The target is a glycosyltransferase family 2 protein from the Bacillus cereus group, possibly a single domain of it. Its binding site comprises a beta strand, a short stretch rich in charged residues, and a largely hydrophobic helical surface.

Target sequence: MDFMSIVIPLYNKEHYIKRAIKSILNQTIQNFEIIVIDDGSEDNGCNMVRSFQDPRIQLIQQKHSGVASARNRGIESARANIIAFLDADDEWRPTFLETICNLKKNILMVERMLQVMK

The starting design was a 94-residue minibinder: MSKIIVEFERVEAEDEDSDEDGGEALRLTVYNPNPKGRSFEFDMVVPKNKNGEDDTVTIKASPPIELTPEVIKKLNEISPLVKKLAEDFKDFPQ

Structure prediction before any mutation:
Amino acid sequence: MDFMSIVIPLYNKEHYIKRAIKSILNQTIQNFEIIVIDDGSEDNGCNMVRSFQDPRIQLIQQKHSGVASARNRGIESARANIIAFLDADDEWRPTFLETICNLKKNILMVERMLQVMK
Amino acid sequence: MSKIIVEFERVEAEDEDSDEDGGEALRLTVYNPNPKGRSFEFDMVVPKNKNGEDDTVTIKASPPIELTPEVIKKLNEISPLVKKLAEDFKDFPQ
Repeated sequence: MDFMSIVIPLYNKEHYIKRAIKSILNQTIQNFEIIVIDDGSEDNGCNMVRSFQDPRIQLIQQKHSGVASARNRGIESARANIIAFLDADDEWRPTFLETICNLKKNILMVERMLQVMK
Repeated sequence: MSKIIVEFERVEAEDEDSDEDGGEALRLTVYNPNPKGRSFEFDMVVPKNKNGEDDTVTIKASPPIELTPEVIKKLNEISPLVKKLAEDFKDFPQ
């Protein structure tokens, strides 16, 4: 039931961005959105993103302002409480998001234990 | 509700006995950037592509955490999940 937002900062990675997006679409968990923040690319990357025609993919373009700005823009646009970043030239194996869900649960349990002790 | 951010970074593993950096490592950061509520950050590093000698996960927390037996038990449950994320983070050709 966890909905996740996957943010991909994109800058001049036309040869990699399709691979990155496909790796998310192939995840065992399917309840997500993909937010691609184009940071002023000059290559064909945005057209590669548009070619997917998947309603879970959102492309947002901005003036080139750096990866930190693109990440912040992605956080602001995200609807989920869990946000994961995937660089445009990386990819994940199919169980990656499922494992993130398990990790998050365990990390939050540690935080709760610390609050109770204090 | 505040957001939980998960970030991944390829880094060089530290090697105390060498002037040169060790092999590749994966740094995983899980944090809550909400300044109105309680903030936390867990910074976890796992070496990649080691020959199996020492793939210990390093976990650092901000603010610092008290290491009670119960907390240690949970950190031991977190470690294999971090290792699995590192294995599932597909390597690129060097």

All structures and binding outcomes here were predicted by computer, and none was measured. At the start, the binder's first strand paired with target N81 to F85, its helix lay along target R93 to M113, and its F89 rested against target D90, W92 and F96. Each mutant was made from the best design so far and compared with it.

The K36E mutant was predicted to be neutral for affinity and was not kept. Neither lysine nor glutamate at this binder loop position made steady contact with the target, which probably explains why reversing the charge mattered so little.

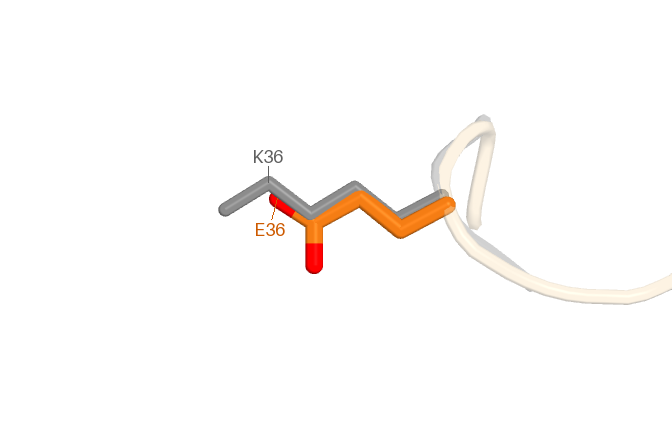
K36E, with the old side chain gray and the new one orange; target residues, blue in close-ups, are too distant to appear here. Throughout, dashed lines are the polar contacts of just the one model drawn; only those that persist from model to model count as bonds in the text.

With I4Q and F89L, predicted binding was far poorer, and both were dropped. Binder I4 had made backbone hydrogen bonds to target N81 and I83, while binder F89 had met the aromatic target residues W92 and F96. The mutant could not be placed reliably on the target. A polar side chain on the pairing strand, the loss of a ring, or both may have been responsible.

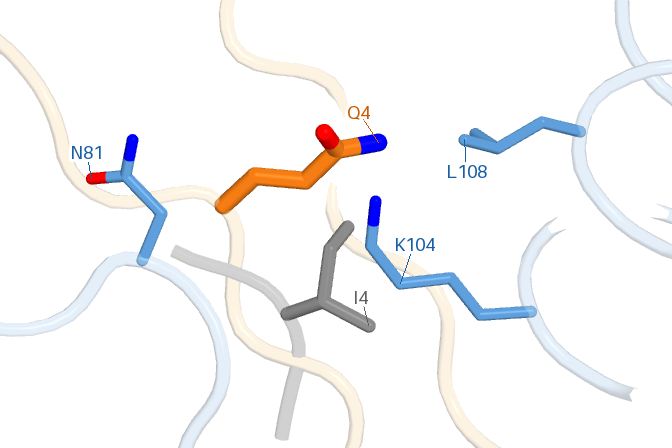
I4Q beside target N81, K104 and L108.

The prediction for D88A with F89V was a loss of binding, so the pair was set aside. Binder D88, at the end of the helix, had hydrogen-bonded to target T95 and the backbone of R93. Shrinking both it and F89 plausibly removed polar and aromatic contacts, although the new complex was too uncertain to show this.

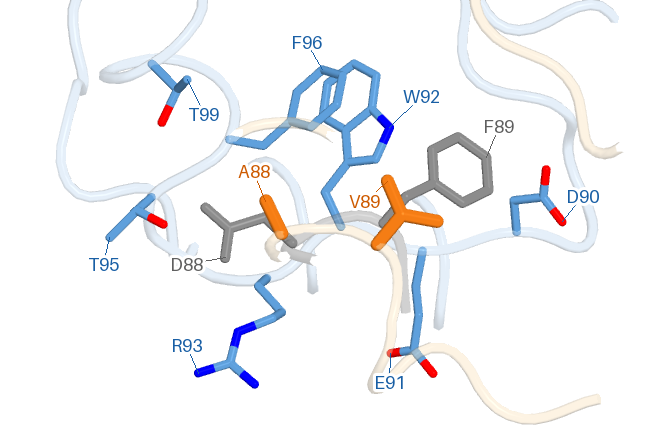
D88A and F89V with target D90, W92, R93, T95 and F96.

When the binder was modified by L85Y and D88H, its computed affinity fell sharply, and neither was retained. On the binder helix, L85 had nestled against target F96, T99 and I100, close to where D88 met target R93 and T95. Bulkier rings may have crowded this area, but no dependable binding arrangement emerged.

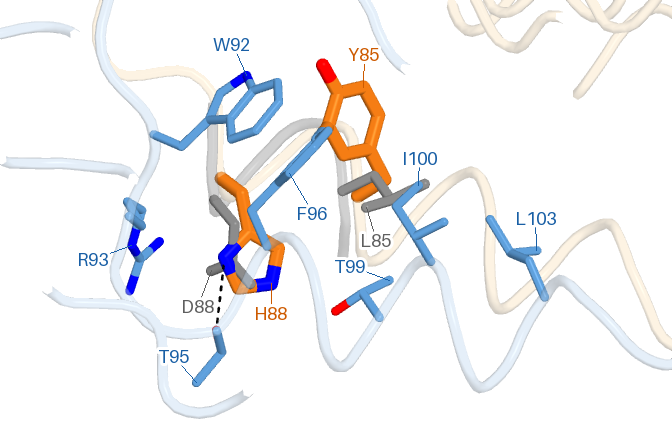
L85Y and D88H near target R93, T95, F96, T99 and I100.

E66Q and E70K left predicted binding flat and were not carried forward. Binder loop residue 66 went from grazing target L114 to resting on M117, helix residue 70 stayed against target M113, and binder K90 gained contact with target R93. Glutamate and lysine can both lay their carbon stems against methionine, which may explain the tolerance at position 70.

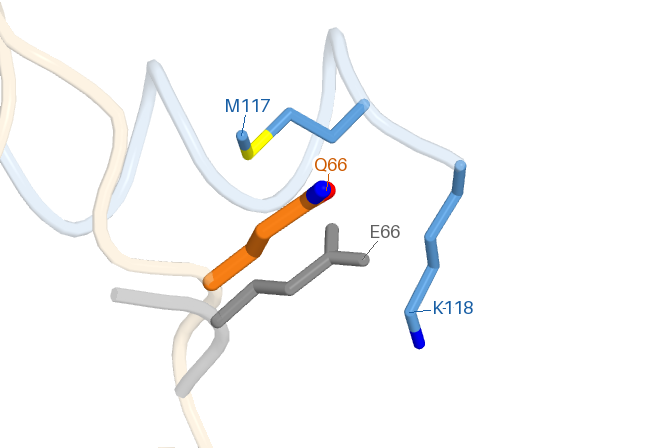
E66Q beside target M117 and K118.

In terms of modelled binding, V11I was a large step backward and was discarded. V11, on the binder's first strand, had no steady target contact, and the mutant's placement was uncertain. The contacts do not explain this result.

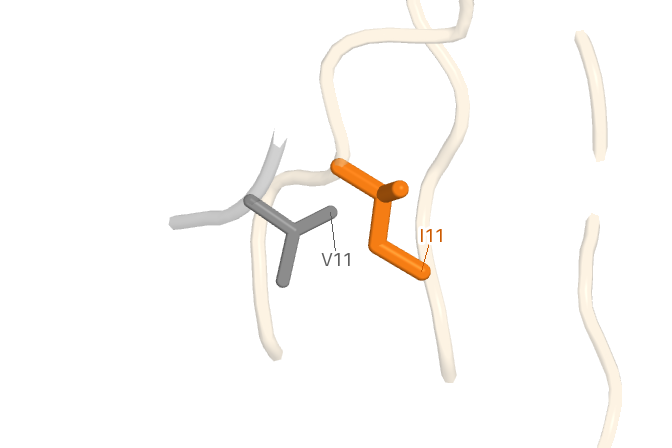
V11I, with no target residue near enough to be drawn.

E7F was predicted to reduce affinity and was not kept. Binder E7, also on the first strand, had lain against target F85. Another ring might seem a natural partner there, but target R71 is nearby and may favor an acidic neighbor. Without a reliable structure of the mutant complex, that remains an inference.

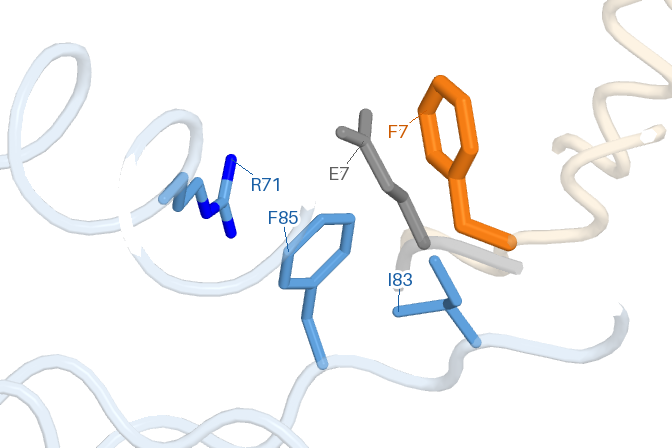
E7F with target R71, I83 and F85.

With K3G and R10P, binding was expected to be poorer, and the starting design stayed in place. Binder K3 had hydrogen-bonded to the backbone of target A78 and touched I83, whereas glycine only brushed N81. Proline removed the salt bridge from binder R10 to target D90, and it generally suits strands poorly. Binder I4 gained contact with target K104, while binder V6 lost target I100. Either mutation could account for the decline.

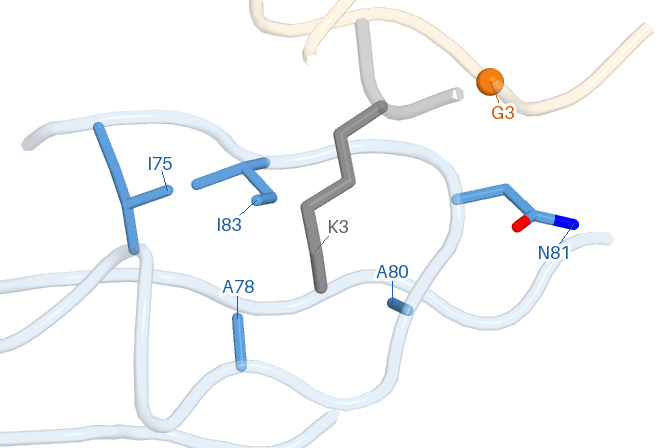
K3G among target I75, A78, N81 and I83.

The binding prediction for F89Y was essentially no change, and the mutant was not adopted. Tyrosine preserved the packing against target D90, W92 and F96 and added a hydrogen bond to D90. Such a bond may gain little, because both partners must give up bonds to water to form it.

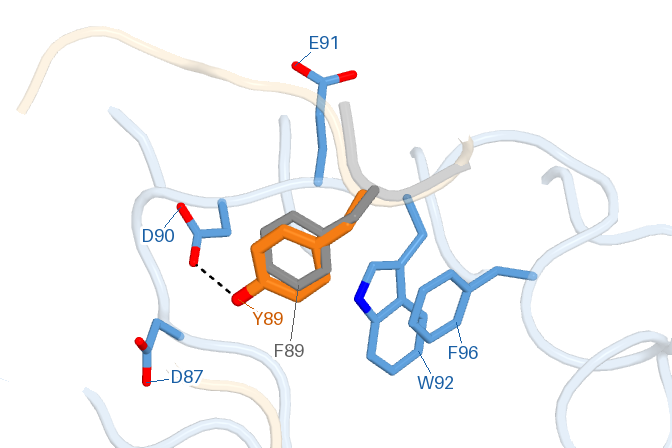
F89Y with target D90, W92 and F96.

When N32R was introduced, predicted affinity rose, making this mutant the best design so far. Asparagine on the binder's second strand had made no steady target contact, but arginine lay against target E111 and formed a salt bridge with it. Its length and positive charge probably supplied the benefit. Elsewhere, binder K3 gained target N81, binder I4 gained target K104 and L108, and binder V6 lost target I100.

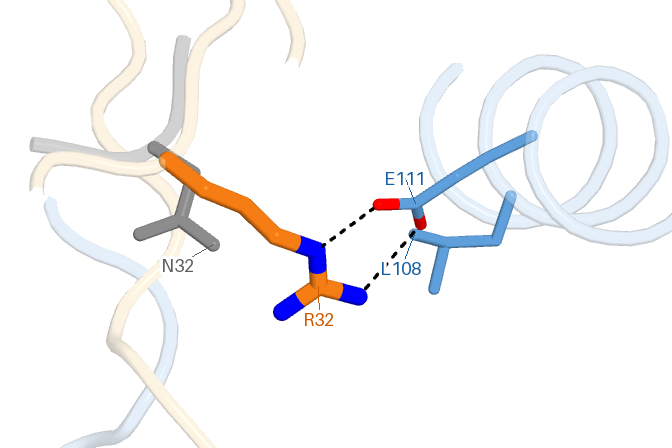
N32R beside target L108 and E111.

Adding L28I and F89Y moved predicted binding up, and both were carried forward with R32. Binder residue 28, on the second strand, lost its faint contact with target L103, while Y89 again hydrogen-bonded to target D90 and kept its aromatic packing. F89Y had been neutral in the starting design, so isoleucine's preference for strands may have helped. However, L28I was never tested alone and the background had changed, leaving the credit unresolved.

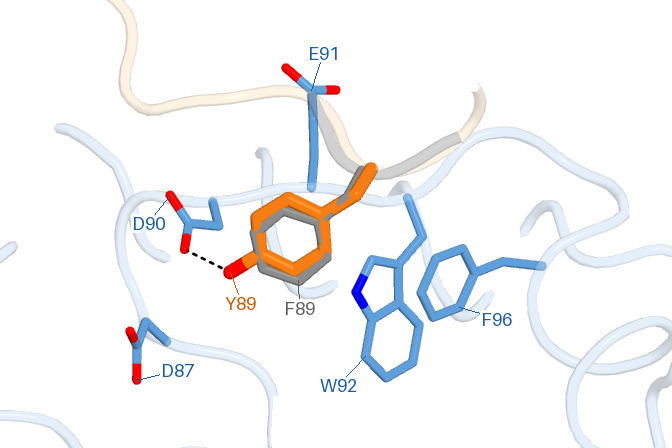
F89Y among target D87, D90, E91, W92 and F96.

For computed binding, I5H with I65E was a major step back from the best design so far, and both were dropped. Histidine on the binder's first strand still touched target I75, I83 and F85, but put a polar ring on a hydrophobic patch. Glutamate at binder loop position 65 lost contact with target L114. Binder K3, F8 and M44 also lost contacts with target I75, I100 and I107, respectively. Added polarity at either site could have caused the damage.

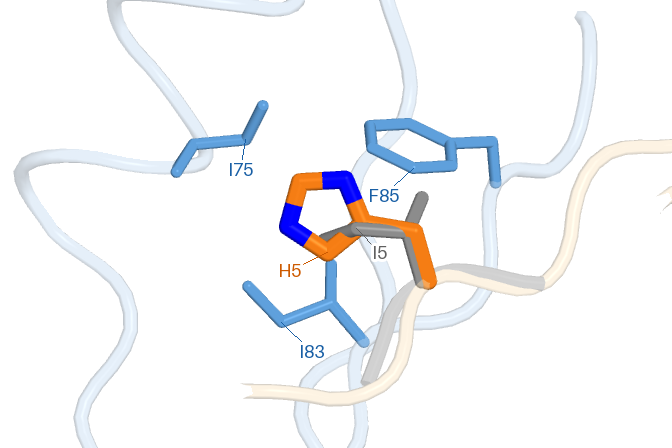
I5H against target I75, I83 and F85.

The V46A and K74I mutant was predicted to enhance affinity and became the best design so far. Binder residue 46, on the third strand, had no steady target contact before or after. On the binder helix, I74 kept lysine's contacts with target M109, V110 and M113 and added N106, although binder V71 lost target M113. An uncharged, branched side chain plausibly suits this greasy surface better, but the two mutations were not tested separately.

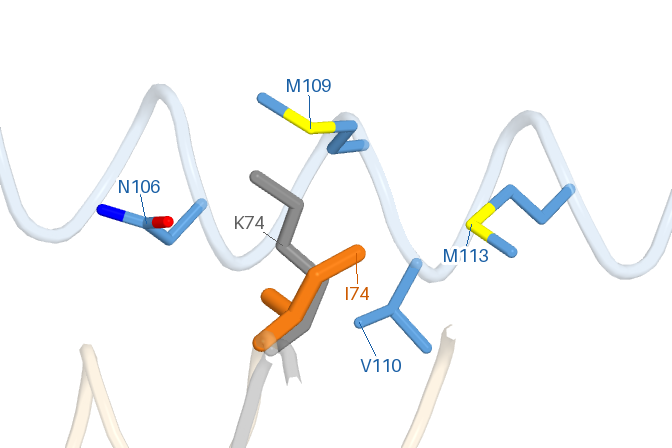
K74I with target N106, M109, V110 and M113.

With F40L and K84Q, binding was expected to be comparable, and neither was kept. Binder residue 40, on the third strand, traded target I107 for V110 and L114 while staying against E111. Helix residue 84 still touched target T99 but lost its hydrogen bond to T95. Binder R32, M44 and I65 also lost some packing, so gains and losses may have roughly cancelled.

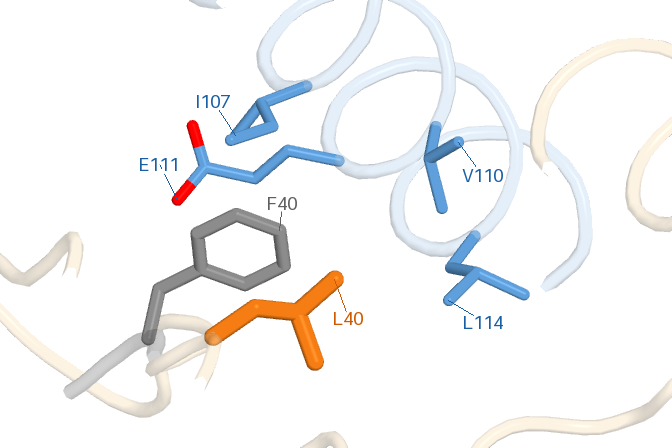
F40L among target I107, V110, E111 and L114.

The prediction for E77Q was no appreciable change in binding, and it was left out. Both side chains at this binder helix position only grazed target N106, suggesting that the charge contributed little.

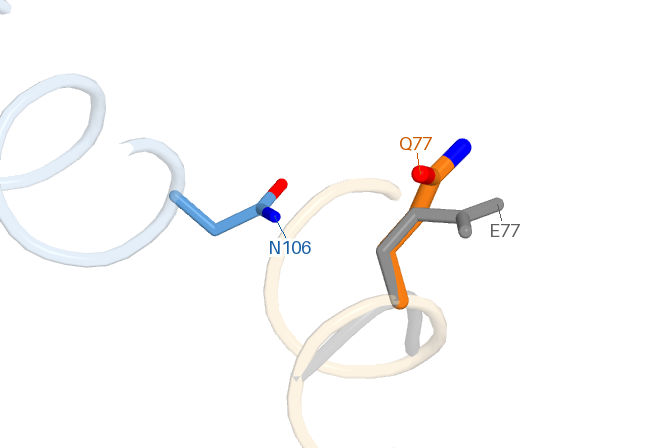
E77Q beside target N106.

When the binder carried E77D and L85Y, its modelled affinity fell steeply, and the pair was discarded. D77 still just brushed target N106, but Y85 kept only target F96, losing T99 and I100. Binder I78 and F92 lost target I107 and R19, respectively, and binder K90 moved away from the like-charged target R93. Both mutants containing L85Y fared very badly, suggesting that tyrosine fits poorly here, though it was never tried alone.

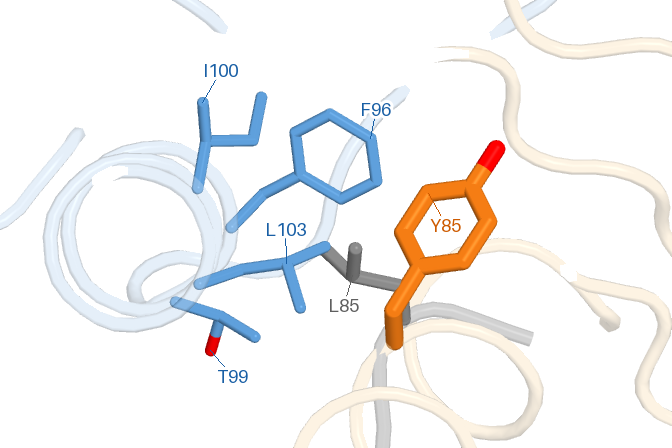
L85Y with target F96, T99, I100 and L103.

The best design overall carried L28I, N32R, V46A, K74I and F89Y. It was predicted to bind far better than the start, with a confidently modelled interface.

Final sequence: MSKIIVEFERVEAEDEDSDEDGGEALRITVYRPNPKGRSFEFDMVAPKNKNGEDDTVTIKASPPIELTPEVIKILNEISPLVKKLAEDYKDFPQ

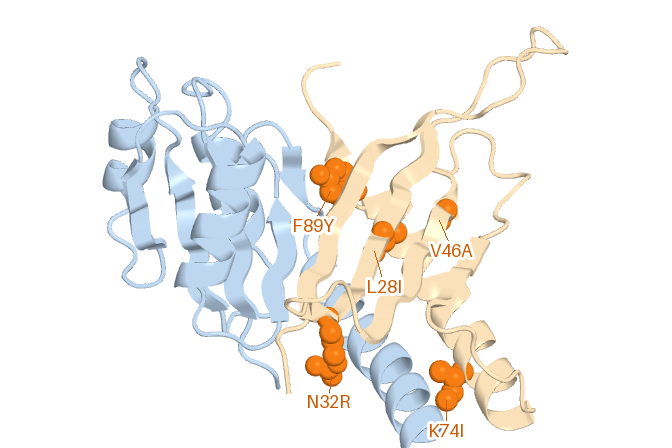
The whole final complex, with the target pale blue, the binder pale orange and side chains that differ from the start as orange spheres.

Against this target, the predictions favor a binder whose I4 and V6 pair through their backbones with target N81, I83 and F85, with hydrophobic I5 covering the adjacent patch. Along the target's helical surface they favor aliphatic side chains at binder positions 65, 74, 78, 81 and 85. Binder position 89 appears to need an aromatic ring, phenylalanine or tyrosine, against target W92 and F96. Complementary charges surround this packing: binder E7, R10 and R32 meet target R71, D90 and E111, respectively.

The predictions argue against phenylalanine at binder position 7 and isoleucine at 11. Less certainly, because the mutations came in pairs, they also disfavor polar residues at 4, 5 and 65, glycine at 3, proline at 10, tyrosine at 85, alanine or histidine at 88, and smaller aliphatic side chains at 89.